# A nanobody against tRNA(adenine(34)) deaminase

The starting design is a 118-residue nanobody that sets all three CDR loops against its target, a tRNA(adenine(34)) deaminase sequence from ecological metagenomes. Every structure and binding outcome here is computed, and none is measured. Numbering runs sequentially along each chain, without an antibody scheme.

Target: MKSKRLDDCYLYTTFEPCPMCTSAVIWAKMKGIVFGANMNDETEQCPQRIKIRCFNIIKKGTPKLELYSNFMRKECKELLKLCR

Starting binder: EVQLVESGGGLVQAGGSLRLSCAASGSIEDSPSMRWYRQAPGKQRELVASILYTGRTDYVDSVKGRFTISRDNAENTLYLQMNSLKPEDTAVYYCWDYVISYYDREYWGQGTQVTVSS

Here is the predicted structure of the unmutated complex.
């Protein structure tokens, strides 16, 4: 029987997830989030439209998600220059 | 900017106990992870214990059952209770804090010396 949940899965992303994506991770009951570039690394080409840090969302969520940031941040910041 | 100040180190005989404190200059409510590291002379800095905002703790095998990491968000302080100390625990102990702010930065304390004599 297959699960409709992602209990042992982490979301890996180059750019800190917005509130919509962060909420989706909570609803999916994933284990956590790993991101490289954070909201303050935004560029004109790749802006953050809702300036709410994902940690402020997950610390109020159920289940409590693990968070790991700065994963390969230098490399992820370079990728933000490619947003178009 | 967060400043971390460790205290509670010192000289203790093997089998003794010490409690290390790390006072943060700001709130630790926005700290998803806090850690203790140690560095013995001539060795690389190693992780000793970590605590997540969820309450989950992890320890290096050599200290499991002897050390307890805890945090007090109201006092903005991280603790390391060290029991059954051994000479191999001798090191400078460093507090580490990762803060989610506009800077998303890790911060280090200056360290506190723990010396365990036989």
């Amino acid at each position: 029987m297959k699960s409709k949940r992602l209990d042992d899965c982490y979301l890996y992303t180059t750019f800190e997830p917005c509130p919509m994506c962060t909420s989706a991770v909570i609803w999916a009951k994933m284990k956590g989030i790993v991101f490289g570039a954070n909201m303050n690394d935004e560029t004109e080409q790749c802006p953050q439209r809702i300036k709410i840090r994902c940690f402020n969302i997950i610390k109020k969520g159920t289940p409590k998600l693990e968070l790991y940031s700065n994963f390969m941040r230098k490399e992820c910041k370079e990728l933000l220059k490619l947003c178009r | 900017e967060v400043q971390l100040v460790e205290s509670g180190g010192g000289l203790v005989q093997a089998g003794g106990s010490l409690r290390l404190s790390c006072a943060a200059s700001g709130s630790i409510e926005d700290s998803p992870s806090m850690r203790w590291y140690r560095q013995a002379p001539g060795k690389q800095r190693e992780l000793v214990a970590s605590i997540l905002y969820t309450g989950r703790t992890d320890y290096v095998d050599s200290v499991k059952g002897r050390f307890t990491i805890s945090r007090d968000n109201a006092e903005n302080t991280l603790y390391l209770q060290m029991n059954s100390l051994k000479p191999e625990d001798t090191a400078v102990y460093y507090c580490w804090d990762y803060v989610i702010s506009y800077y998303d930065r890790e911060y280090w304390g200056q360290g506190t010396q723990v010396t365990v004599s036989s």

In CDR1, binder D30 forms a salt bridge with target K59, and binder P32 rests on target F55 and L67. In CDR2, binder Y53 lies against target F55, I58 and K59 and hydrogen-bonds to the backbone of target L65. In CDR3, binder I100 covers target R53, F55 and L67, while binder D104 pairs with target R53.

Each candidate edits the incumbent, the best binder so far, and is compared with it.

## Y53K and Y102F

Binding-wise, the Y53K/Y102F variant is predicted to be severely impaired. No reliable pose emerges. Lysine replaces a ring lying along the target's helix and may bring positive charge near target K59 and K64. Binder position 102, beside target N40, loses only a hydroxyl, but the two effects cannot be separated.

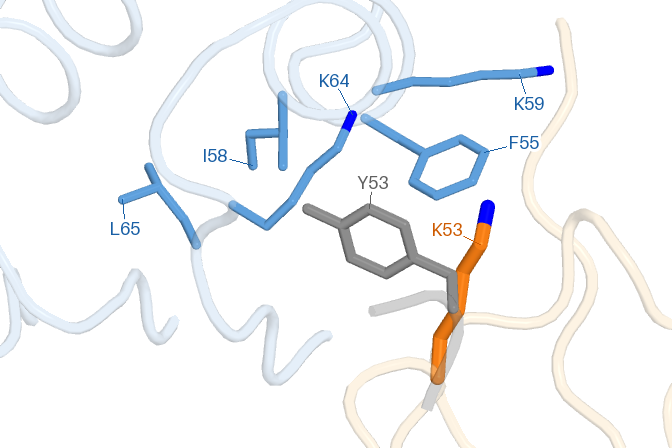
Y53K with target F55, I58, K59, K64 and L65, showing the old side chain in gray, the new in orange and target residues in blue. Each close-up shows one of several predicted models, with close polar atoms joined by dashes; the text counts only contacts that most of the models share.

## Y53I

The Y53I variant is expected to bind far less avidly than the incumbent. This single edit leaves the placement uncertain, so hydrophobicity alone seems insufficient. Short, branched isoleucine can neither copy tyrosine's flat face nor offer a hydroxyl to the target's L65 backbone.

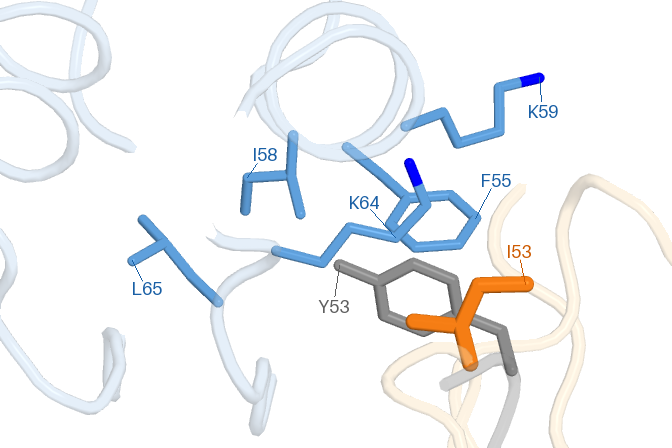
Y53I with target F55, I58, K59, K64 and L65.

## L52N

Following L52N, this binder is predicted to bind about as strongly as before. The CDR2 leucine touches target E66, whereas asparagine finds no lasting partner. Binder R56 also ceases to sit near the like-charged target K31. The changes may offset, or both may matter little. The incumbent stays.

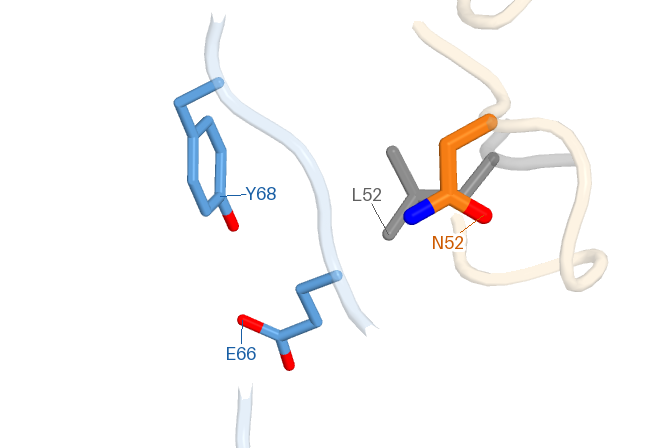
L52N with target E66 and Y68.

## P32L and S101T

Benchmarked against the incumbent, P32L/S101T ranks higher for predicted binding, and both edits carry forward. Leucine keeps proline's partners, target F55 and L67, and may fill that nonpolar surface better. Binder position 101 loses its backbone hydrogen bond to target R53, but binder Y102 gains one, while binder Y98 loses its bond to target S69. Neither edit can take sole credit.

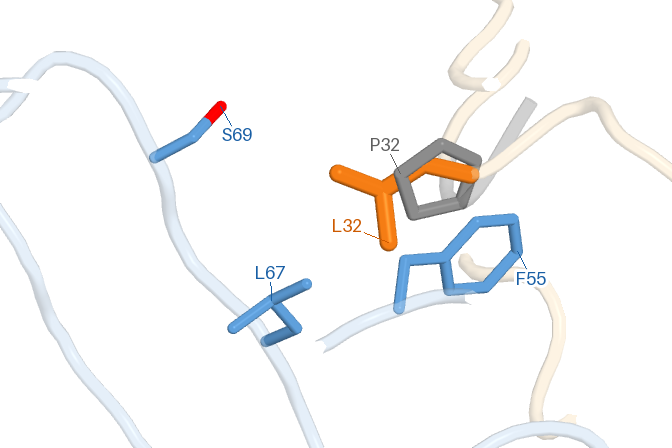
P32L with target F55, L67 and S69.

## Y53L

Note on Y53L: predicted binding goes down. Leucine still reaches target F55 and K64 but gives up I58, K59 and the hydrogen bond to the L65 backbone. It apparently supplies only part of the ring's coverage, with nothing to replace the polar tip.

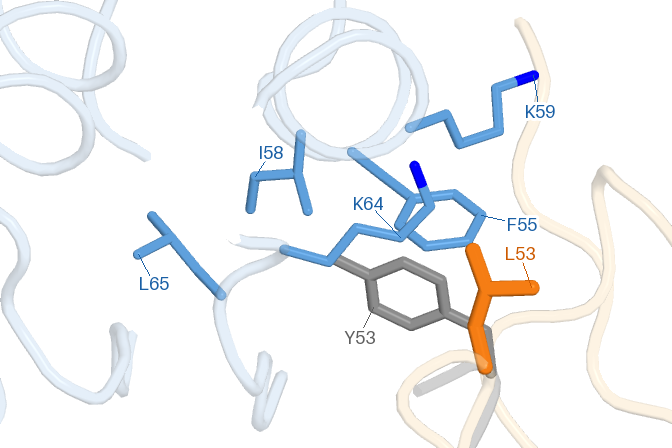
Y53L with target F55, I58, K59, K64 and L65.

## Y103I

In silico, Y103I should leave predicted affinity about unchanged. The CDR3 tyrosine leans on target N40, while isoleucine only grazes N40 and R53. Binder T101 gains a backbone hydrogen bond to target N56, which may compensate. The ring seems dispensable, but the incumbent keeps it.

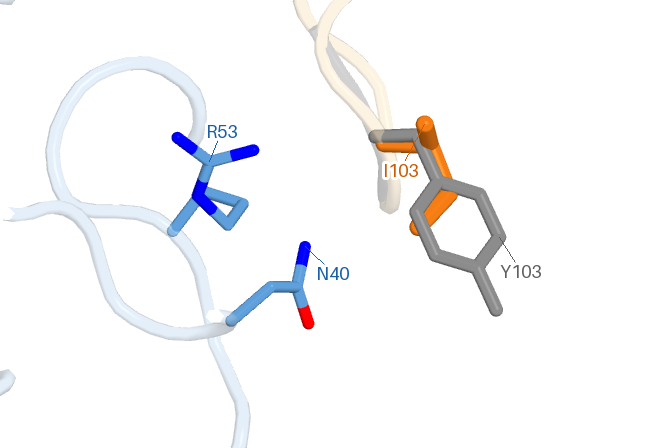
Y103I with target N40 and R53.

## I100E

Binding-wise, the I100E variant is predicted to be greatly impaired. Isoleucine sits against target R53 and F55, and with glutamate the complex cannot be placed reliably. An acid beside arginine looks attractive, but it probably costs too much to strip water from a charge next to the F55 ring.

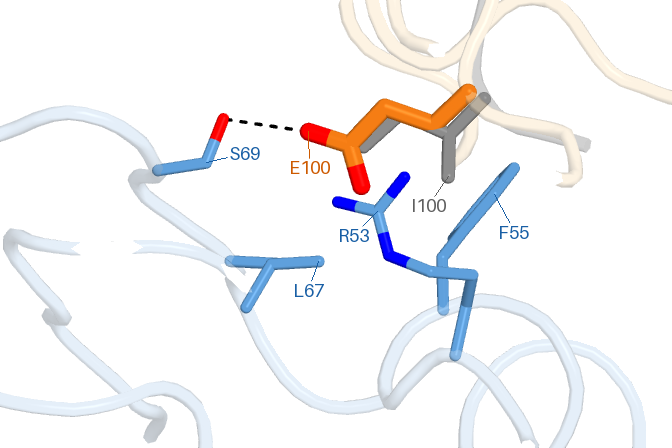
I100E with target R53, F55, L67 and S69.

## L32W and Y103Q

The L32W/Y103Q variant is predicted to bind less avidly than the incumbent. Tryptophan keeps target F55 and L67, reaches Y68 and hydrogen-bonds to the L67 backbone. Glutamine turns the contact with target N40 into a hydrogen bond. These contacts do not explain the decline, and either edit could be responsible.

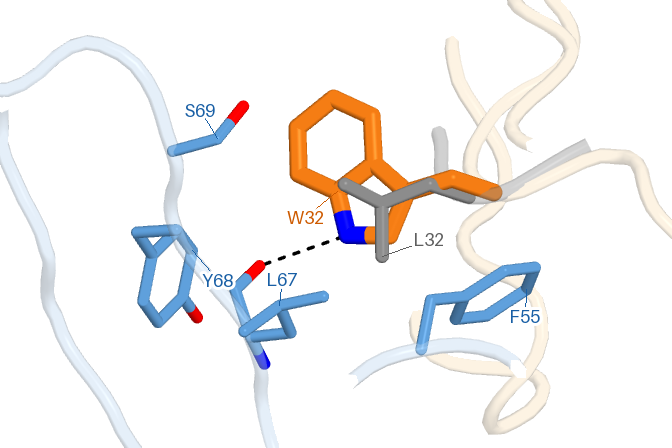
L32W with target F55, L67, Y68 and S69.

## D30I and Y102N

Following D30I and Y102N, this binder is expected to bind much more weakly. No dependable pose remains. Isoleucine cannot make aspartate's salt bridge with target K59, and asparagine lacks the ring that rests on target M39. Either loss, or both, could unsettle the interface.

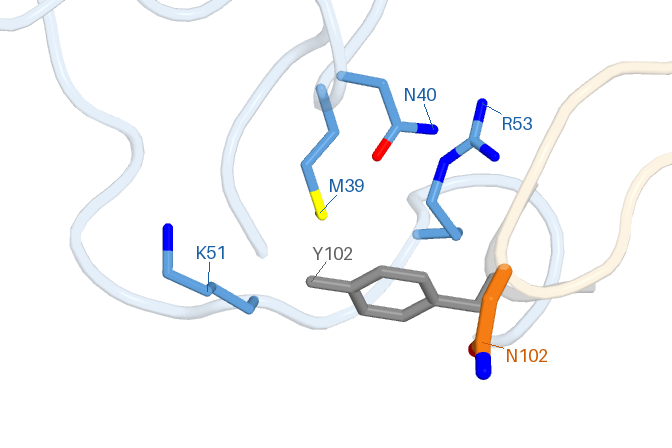
Y102N with target M39, N40, K51 and R53.

## D30Y and L32Y

Benchmarked against the incumbent, D30Y/L32Y ranks lower for predicted binding. Binder Y30 lies against target N56 and K59, and binder E29 takes over the salt bridge. Binder Y32 keeps target F55 and L67 and hydrogen-bonds to the L67 backbone. However, binder Y53 loses target K59, and binder R56 loses its salt bridge with target E66. Added bulk in CDR1 may disturb CDR2.

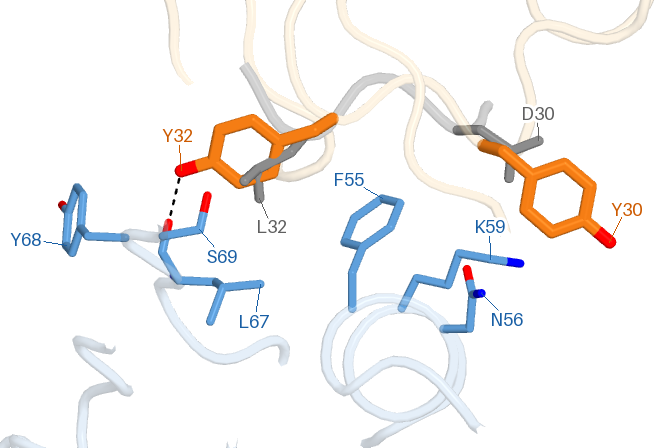
L32Y and D30Y with target F55, N56, K59, L67, Y68 and S69.

## T54F

Note on T54F: predicted binding goes up, and the edit carries forward. This CDR2 threonine touches only target K64, whereas phenylalanine extends along the strand to E66, L67 and Y68. The gain belongs to this edit alone and probably comes from covering more nonpolar surface, including the carbon stems of the charged residues.

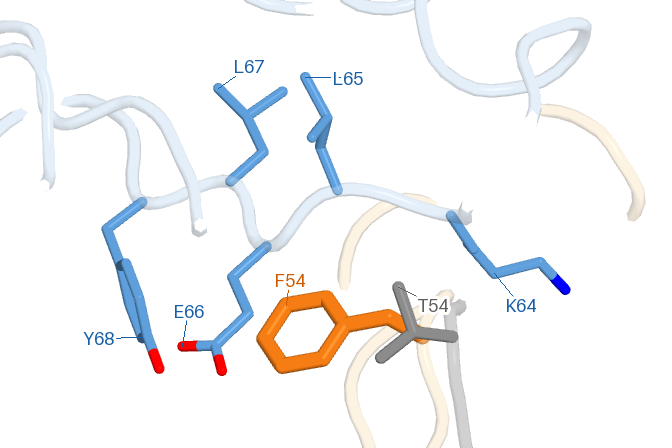
T54F with target K64, L65, E66, L67 and Y68.

## S31G and Y103N

In silico, S31G/Y103N is expected to lower affinity. Binder position 31 only skims target F55 either way, while asparagine leaves target N40 and brushes R73. New hydrogen bonds form to target S69 and R53, but binder F54, I100 and Y102 lose contact with target E66, R53 and M39, respectively. The polar gains apparently fail to repay the looser fit.

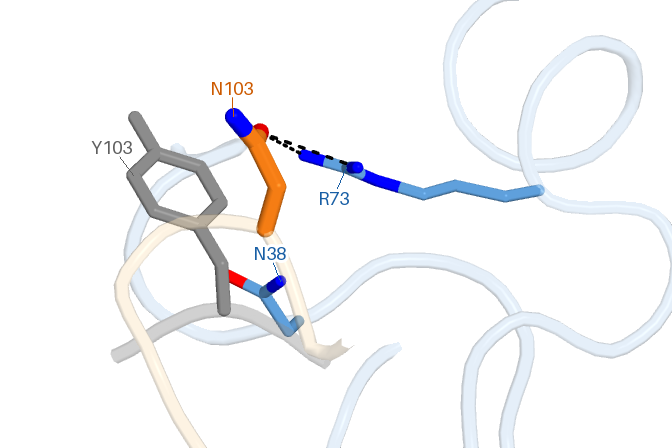
Y103N with target N38 and R73, the old binder laid onto the new pose.

## E29F and I100Y

Binding-wise, the E29F/I100Y variant is predicted to be badly impaired. The pose becomes uncertain. Binder E29 has only glancing contact with target F55 and K59, whereas binder I100 sits against target R53 and F55. Tyrosine may be too bulky there, though E29F could also contribute.

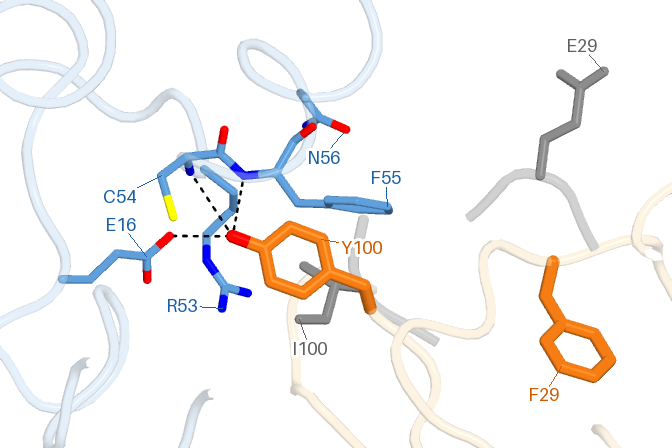
I100Y and E29F with target E16, R53, C54, F55 and N56.

## Y53Q

The Y53Q variant is expected to bind far less avidly than the incumbent. Glutamine retains only target F55, losing I58, K59, K64 and the L65 backbone bond. Binder F54 gains target I58 but loses E66. A hydrogen-bonding group without the ring seems insufficient, just as a hydrocarbon side chain does.

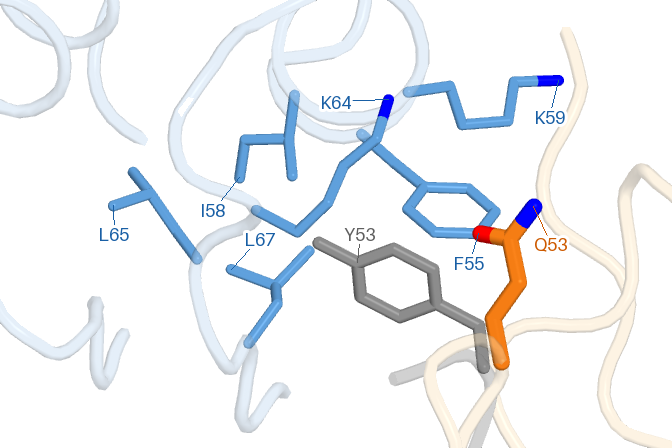
Y53Q with target F55, I58, K59, K64, L65 and L67.

## F54R and T101N

Following F54R and T101N, this binder is predicted to bind much more weakly. Arginine forms a salt bridge with target E66 but abandons K64, L67 and Y68. Asparagine loses threonine's backbone bond to target N56, and binder Y102 and Y103 lose their contacts with target M39, R53 and N40. An exposed ion pair probably cannot offset losses in both loops.

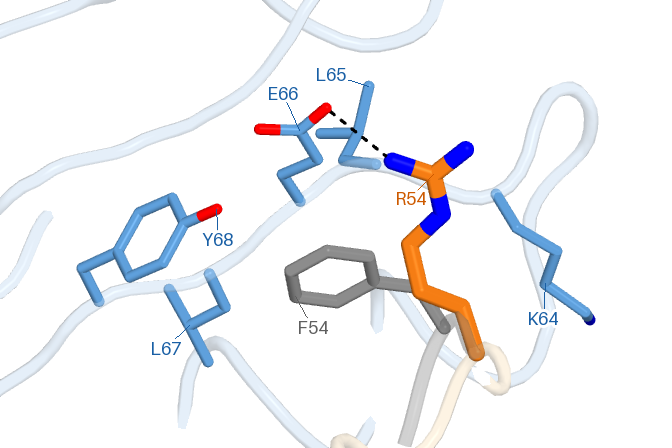
F54R with target K64, L65, E66, L67 and Y68.

## S33L and L52Y

Benchmarked against the incumbent, S33L/L52Y ranks higher for predicted binding, and both edits carry forward. Binder position 52 meets target Y68 before and after, and a ring may suit that aromatic partner better. Binder position 33 has no persistent target contact either way, so any contribution is probably indirect. The contacts do not settle which edit helps.

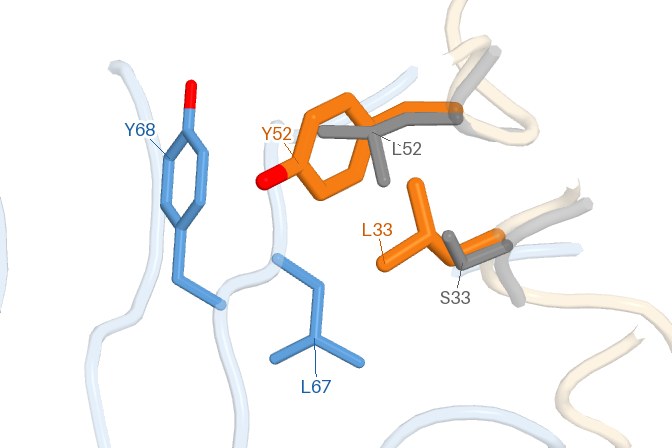
L52Y and S33L with target L67 and Y68.

## Y52F and Y102D

Note on Y52F/Y102D: predicted binding goes down. Phenylalanine preserves the contact with target Y68. Aspartate, however, loses tyrosine's contact with target M39 and its backbone hydrogen bonds to target N40 and R53. That makes Y102D the likelier cause, although the missing hydroxyl at binder position 52 is not tested alone.

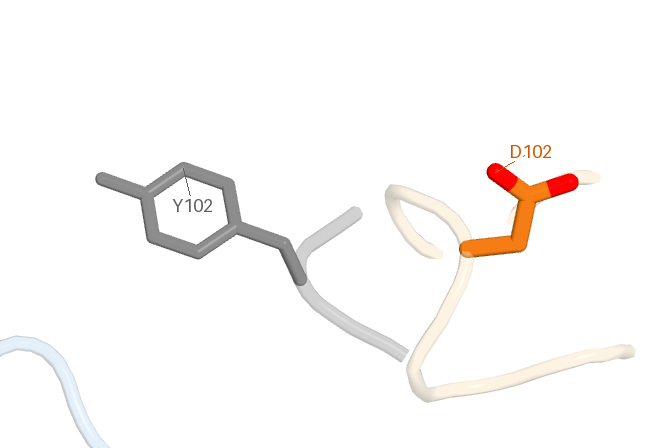
Y102D, with the old binder laid onto the new pose and no target residue close enough to draw.

## The resulting design

The best design overall carries P32L, S33L, L52Y, T54F and S101T. Its predicted binding is far better than the starting design's, and its modelled interface is moderately confident.

Final binder: EVQLVESGGGLVQAGGSLRLSCAASGSIEDSLLMRWYRQAPGKQRELVASIYYFGRTDYVDSVKGRFTISRDNAENTLYLQMNSLKPEDTAVYYCWDYVITYYDREYWGQGTQVTVSS

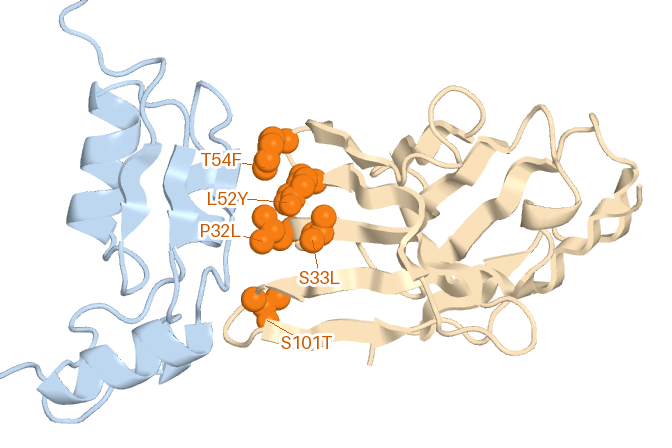
The whole final complex, with the target pale blue, the binder pale orange and side chains that differ from the start as orange spheres.

## What this target wants

The predictions favor a nonpolar cover over target F55 and the neighboring K64 to Y68 stretch. The clearest requirement is binder Y53, whose ring spans target F55, I58, K59 and K64 while its hydroxyl can reach the L65 backbone. Every replacement tried fares worse. Binder position 54 favors phenylalanine along the strand, and position 100 favors an uncharged, branched side chain beside target R53 and F55.

Evidence from paired edits is less direct. It favors leucine at binder position 32, tyrosine at 52 against target Y68, and tyrosine at 102 against target M39. Binder D30 and D104 retain salt bridges with target K59 and R53, though neither is tested alone. Binder position 103 tolerates isoleucine.

The predictions argue against charge at binder position 100 and, more tentatively, against large rings at 32 or 100 and arginine at 54. They also discourage trading a broad, close fit for extra hydrogen bonds or a salt bridge.